Editing a nanobody against a DUF1877 family protein

The target was a DUF1877 family protein from Actinomycetes: MSFHMHLRATTSKEAPQDFSSLLDFMWTAWEEHQQEYTAGIADSIEKDFGHVHELYTMGADQGDATNAALPIFGGRHIHSPTKDEPPFVILNPAEVRGVAEFLRTVSFDERWQIVGTELSKPYIGWEDKNAARNVFLGYHNDLRTFYGRAALAGHSVIKAFWY

The starting nanobody, numbered sequentially along its chain, was: QVQLVESGGGLVQPGGSLRLSCAASGFTFSYYLDTWVRQAPGKGPEWIATINSSGSTKYADSTKGRFTISRDNAKNTLYLQMTSLKPEDTALYYCARIVLDFERGTVKEYRGPGTQVTVSS

Backbone model:
Amino acid sequence: MSFHMHLRATTSKEAPQDFSSLLDFMWTAWEEHQQEYTAGIADSIEKDFGHVHELYTMGADQGDATNAALPIFGGRHIHSPTKDEPPFVILNPAEVRGVAEFLRTVSFDERWQIVGTELSKPYIGWEDKNAARNVFLGYHNDLRTFYGRAALAGHSVIKAFWY
Amino acid sequence: QVQLVESGGGLVQPGGSLRLSCAASGFTFSYYLDTWVRQAPGKGPEWIATINSSGSTKYADSTKGRFTISRDNAKNTLYLQMTSLKPEDTALYYCARIVLDFERGTVKEYRGPGTQVTVSS
Repeated sequence: MSFHMHLRATTSKEAPQDFSSLLDFMWTAWEEHQQEYTAGIADSIEKDFGHVHELYTMGADQGDATNAALPIFGGRHIHSPTKDEPPFVILNPAEVRGVAEFLRTVSFDERWQIVGTELSKPYIGWEDKNAARNVFLGYHNDLRTFYGRAALAGHSVIKAFWY
Repeated sequence: QVQLVESGGGLVQPGGSLRLSCAASGFTFSYYLDTWVRQAPGKGPEWIATINSSGSTKYADSTKGRFTISRDNAKNTLYLQMTSLKPEDTALYYCARIVLDFERGTVKEYRGPGTQVTVSS
């Protein structure tokens, strides 16, 4: 009913570079390697990934702007031959290290102060007034763990946007 | 600037058929999902069917086999063909488009005002 985002670190420095190899790599992880998701070697964000991008990019200064955009949408696009589906997006190891440092140092509380009211709107009426904040803090912590591990390993990261 | 407008609703007898249309305008290059949703009085919204920008479809169990989603890209129009209509299909039917925009870094939902379908003797 909406797009989902999936992330996987490569098992080596180099990533597959063509759409069909990337499709196999990402689908195999999703269907056969659930353990990678549990261990934080792969990650997924349901419908909220656009708002997570906003959390990082809204209010980012000029020095952080490039790295703030990379966790979600930024990177190099590998398009399907017909361009009728979302591209895969690749971050090279240097970009992964930059993202990991950004996520390690960014203040969630400062970013939440900027966008938290807008991002909480779908959660109005929930029994816990902090429910929206807890959801987005969870996404943030999961991404920090995922990218930190990939950066330490010197790996690339591949991002997929599926429905 | 972008707009979705439904049409084709009305009063129909049980067992009847109806085709809803949703005209899309103002949308440019993007990746998207088109969806039909209905909402009966006093109930929450109910998803019916989805068609993505590549033409792949999915259906809710409640209307599967009776309702068909399709899209005419040349006319920028989404359709819902309904058959074997029942009184419990009475609802406001609206279309929605979820757009993934890599240039702006956004995922946005746009929805139309809806068209009423009433199934009654």

All structures and effects on binding here are a model's predictions, presumably sensible guesses, and none was measured.

1. The first candidate, Y31->R + N52->D + S54->R, was far less likely to bind, by the model, so the starting design remained the template for further edits. Binder Y31 had rested against the target's D84 to P87 loop, N52 had hydrogen-bonded to target Y163, and S54 had grazed target D84 and E85. Arginines might seem suited to that acidic loop, but no reliable complex emerged to show which edit did the damage.

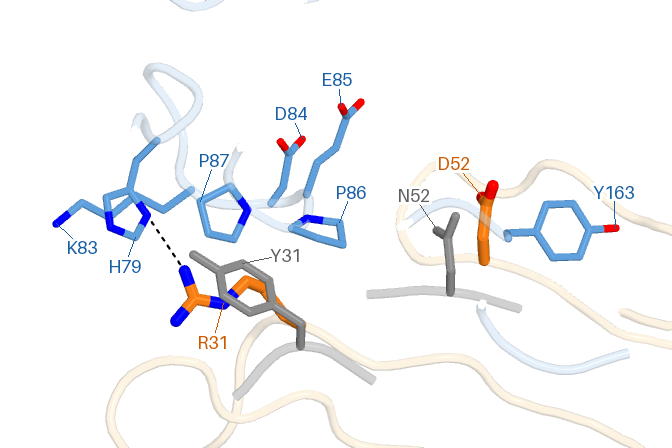
Y31->R + N52->D are shown by target D84 to P87 and Y163, with old side chains gray, new ones orange and target residues blue. Each close-up shows one of several predicted models, with close polar atoms joined by dashes; the description keeps to bonds found in a majority of the models.

2. With Y32->K + G105->K + V107->A, predicted affinity decreased sharply, and the template stayed. Binder V107 had leaned on target F49 and G50, while Y32 skimmed target F3 and G105 skimmed target G50, H53 and F73. The new binder could not be placed with confidence. Lost hydrophobic surface at 107, or lysines crowded against aromatic rings, could have been responsible.

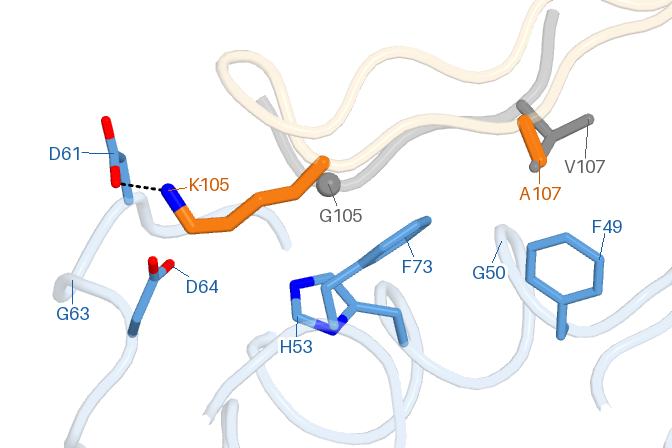
G105->K + V107->A appear with target F49, G50, H53 and F73.

3. S54->N + K58->V + L100->T was predicted to be very harmful and was dropped. Binder S54 and K58 had only brushed the target, whereas L100, in CDR3, had nestled among target F3, F49, F73, P86 and F161. A small polar threonine in that greasy pocket was the likeliest culprit, though there was no trustworthy structure to check.

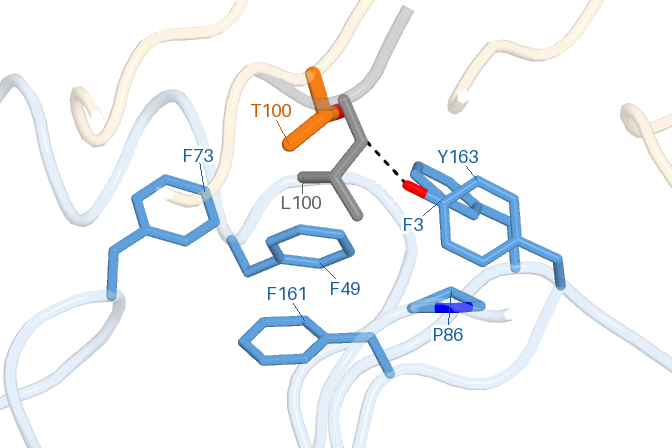
L100->T is drawn among target F3, F49, F73, P86 and F161.

4. S54->G alone was predicted to be harmless, but brought no gain and was not kept. This CDR2 serine had lightly touched target D84 and E85, and glycine just reached D84. In this template, the side chain apparently contributed little.

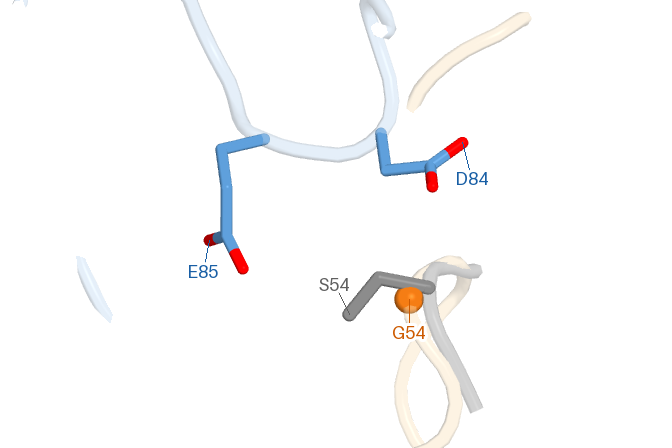
S54->G is shown beside target D84 and E85.

5. For Y32->F + I98->L + L100->I, predicted affinity was lower, and the template stood. Binder F32 grazed target F3 as before, but L98 lost F3 while keeping S2, and I100 lost target P86 and F161. Binder F102 also left target H77, although Y31 gained a hydrogen bond to the backbone of target E85. Since the CDR3 edits merely swapped isomers, shape seemed to matter as well as hydrophobicity.

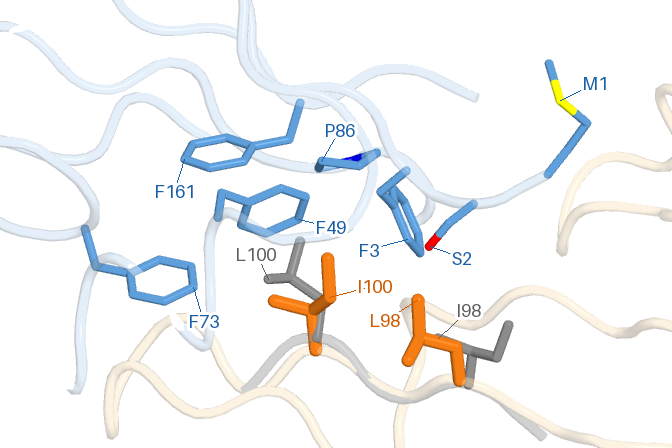
I98->L + L100->I appear with target S2, F3, F49, F73, P86 and F161.

6. With S56->N + T57->K + V107->L, predicted affinity increased, and this candidate became the template. Binder positions 56 and 57, in CDR2, had no lasting contact before or after. At 107, leucine kept target F49 and traded G50 for F3, while binder S54 gained a hydrogen bond to the backbone of target D84. A longer side chain bridging two rings plausibly helped, but it was never tested alone.

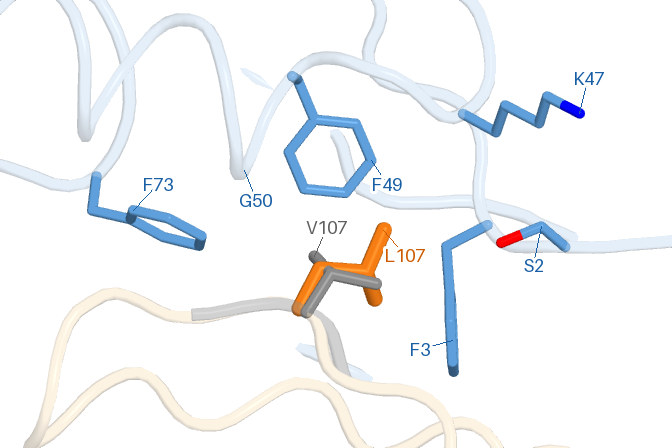
V107->L is shown with target F3, K47, F49 and G50.

7. N52->I + N56->V + I98->E left predicted affinity about the same and was not adopted. Binder I52 lay against target Y163, as asparagine had, and V56 stayed out of contact. E98 kept the packing against target S2 and F3 and added hydrogen bonds to S2 and the F3 backbone. Losses elsewhere may have cancelled that gain: binder W47 left target M1, Y31 left target D84, and S54 lost its bond to D84.

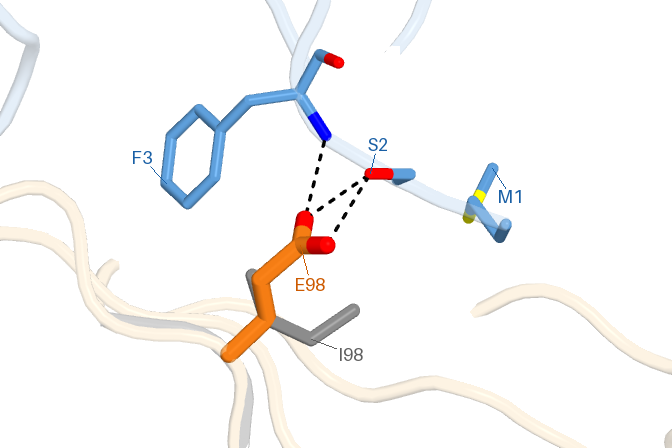
I98->E is drawn next to target M1, S2 and F3.

8. S30->R + Y32->R + L100->G made binding far less likely, by the model, and was discarded. Binder S30 and Y32, in CDR1, had made only glancing contact with target K83 and F3, respectively. No dependable complex was obtained. Glycine presumably emptied the aromatic pocket that L100 had filled, echoing the third candidate, though the arginines may have shared the blame.

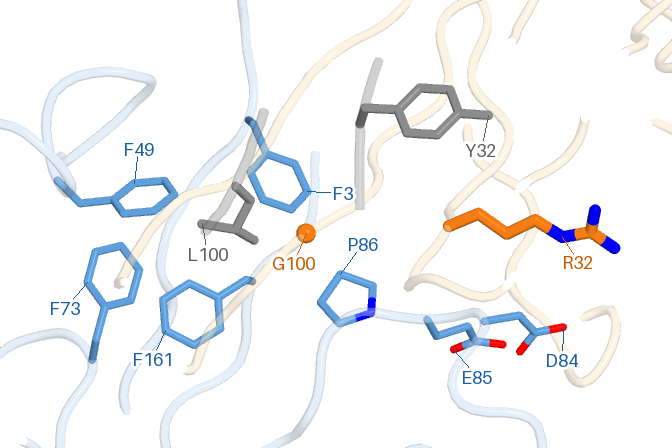
Y32->R + L100->G appear with target F3, F49, F73, D84 to P86 and F161.

9. N52->G alone was predicted to be helpful and entered the template. Binder N52 had pressed against target Y163, which glycine hardly reached. Binder K58 now hydrogen-bonded to the Y163 backbone, and Y31 to target H79. Meanwhile, S54 exchanged its bond to target D84 for packing, and I98 lost target F3. Removing a side chain may have let the surrounding loops settle more comfortably.

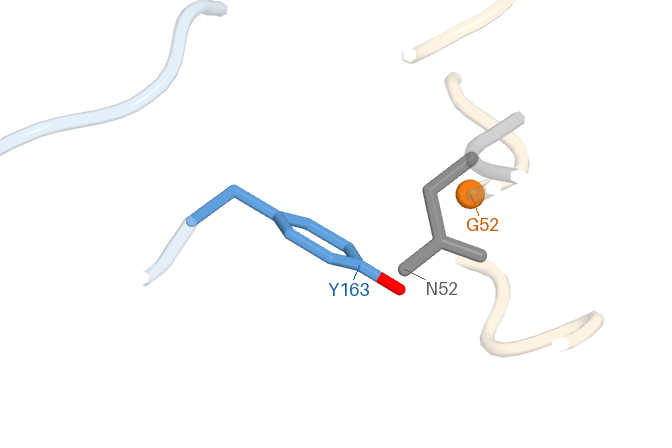
N52->G is shown beside target Y163.

10. For Y31->M + Y32->F + S54->L, predicted affinity was much lower, so the template was retained. Binder M31 still lay along target E85 to P87, but lacked tyrosine's contact with D84 and its hydrogen bond to H79. F32 and L54 kept their predecessors' partners, while binder I98 regained target F3 and L107 lost target K47. Losing the tyrosine and setting leucine against two acidic residues may both have been costly.

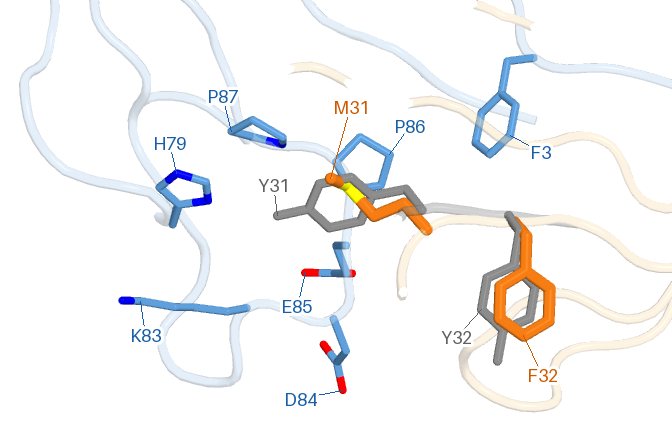
Y31->M + Y32->F are drawn with target F3, H79 and K83 to P87.

11. F29->S + S53->P + I98->E gave higher predicted affinity, and all three edits were carried forward. Binder position 29 had no steady contact either way. P53 gave up serine's hydrogen bond to the target D84 backbone and settled against target F3 and Y163, while Y31 lost its bond to target H79. Where I98 had touched only target S2, E98 packed against S2 and F3 and hydrogen-bonded to both, the latter through its backbone. The same glutamate had brought no net gain in the seventh candidate, so its benefit, if any, probably depended on context.

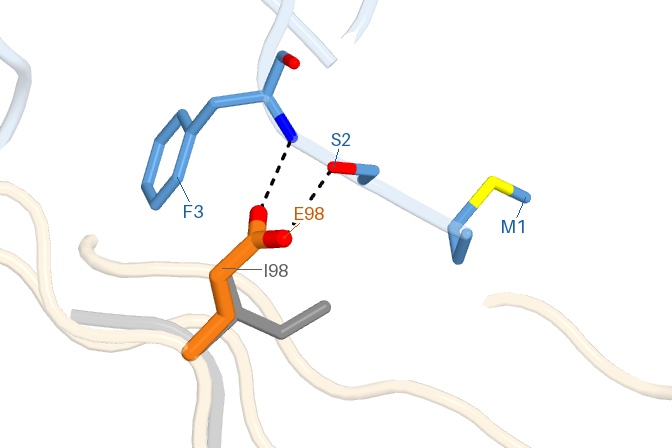
I98->E appears alongside target M1, S2 and F3.

12. Y31->V alone decreased predicted affinity and was set aside. Tyrosine had spanned target D84 to P87, whereas valine reached only P86 and F3. Binder L33, S54 and F102 also lost their respective contacts with target M1, D84 and P86. The broad ring probably held this target loop where other binder residues could meet it.

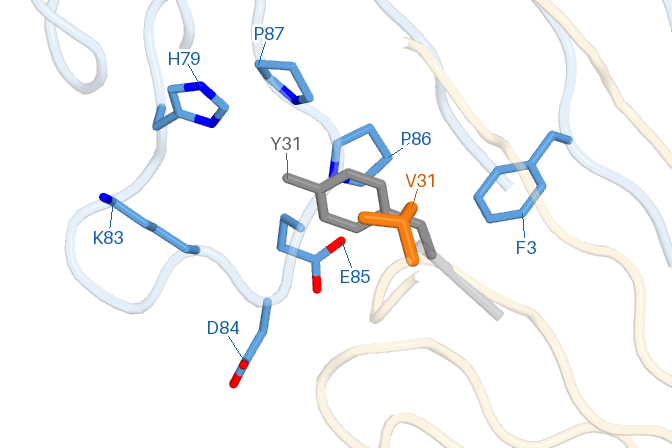
Y31->V is shown with target F3, H79 and K83 to P87.

13. P53->A + S54->G + L107->N was predicted to be harmful, leaving the template unchanged. Binder A53 touched target D84 instead of F3 and Y163, and G54 lost the hydrogen bonds that serine by now made to target D84 and E85. N107 kept target F49 and bonded to the backbone of K47 and G50, but lost F3. Binder L100 also left target F73, and E98 lost its bond to target S2. The new hydrogen bonds, including one from Y31 to target H79, apparently did not repay these losses.

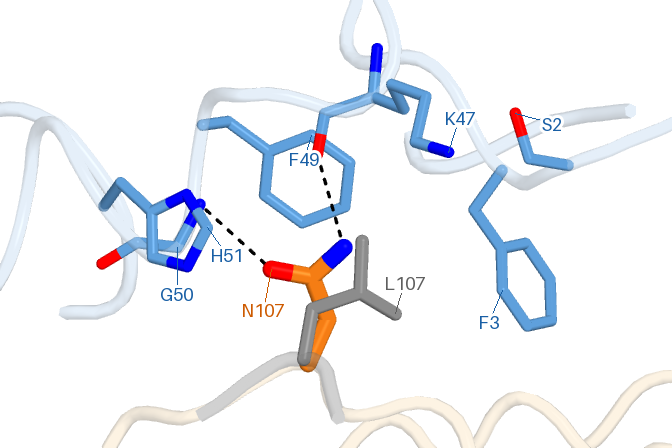
L107->N is drawn with target F3, K47, F49 and G50.

14. The candidate carrying S54->D + E98->R + F102->W was less likely to bind, by the model, and was not kept. Binder D54 moved from target D84 and E85 to Y163, perhaps repelled by their like charge. R98 still touched target F3 but made neither of glutamate's hydrogen bonds. W102 lay on target E85 to P87, having lost F73, H77 and F161, which suggested that tryptophan was too bulky for phenylalanine's niche.

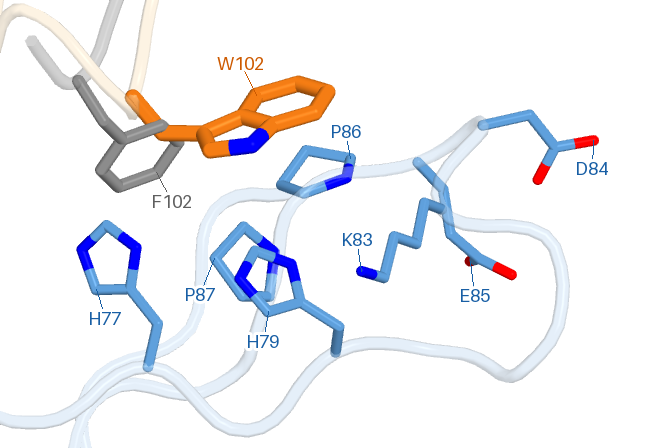
F102->W appears with target H77, H79 and K83 to P87.

15. With Y31->I alone, predicted affinity was lower, and the template stayed. Like valine, isoleucine touched only target F3 and P86 in place of the whole D84 to P87 stretch. Binder S54 lost its packing and backbone hydrogen bond with target D84, and F102 lost target P86. A branched aliphatic side chain again seemed a poor substitute for the flat ring.

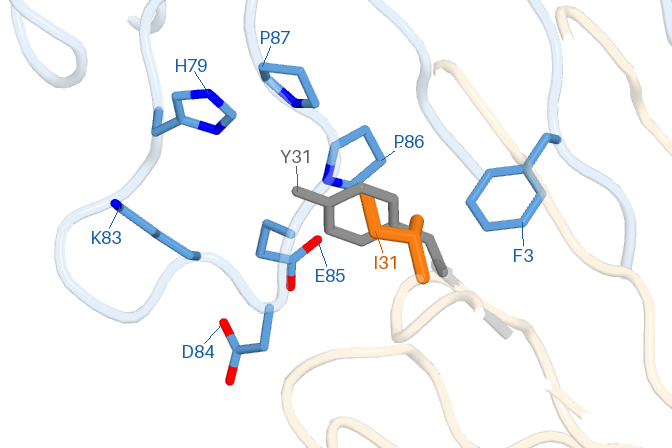
Y31->I is shown with target F3, H79 and K83 to P87.

The best design overall was the eleventh candidate, with far higher predicted affinity than the start. It carried F29->S + N52->G + S53->P + S56->N + T57->K + I98->E + V107->L, and its interface was modelled with confidence.

Its sequence was: QVQLVESGGGLVQPGGSLRLSCAASGFTSSYYLDTWVRQAPGKGPEWIATIGPSGNKKYADSTKGRFTISRDNAKNTLYLQMTSLKPEDTALYYCAREVLDFERGTLKEYRGPGTQVTVSS

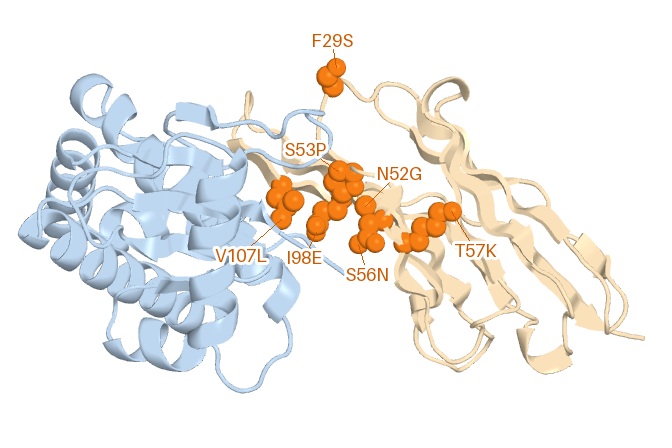
The whole final complex shows the target in pale blue and the binder in pale orange, with side chains that differ from the start as orange spheres.

In sum, the predictions favored a hydrophobic CDR3 against the target's F3, F49, F73 and F161, with leucine at binder position 100, phenylalanine at 102 and leucine at 107. They also favored tyrosine at 31 along the target's D84 to P87 loop and glycine at 52 near target Y163, the two preferences established by single edits. Around this core, the favored design used proline at 53 against target F3 and Y163, serine at 54 to hydrogen-bond with the acidic loop, and glutamate at 98 to bond with target S2 and F3. Binder L33, W47, T50 and K58 gathered around target M1.

The predictions disfavored valine or isoleucine at binder position 31. Less certainly, because the edits came in groups, they also disfavored methionine or arginine at 31, smaller or differently branched residues at 100, tryptophan at 102, small or polar residues at 107, arginine at 98 and aspartate at 54.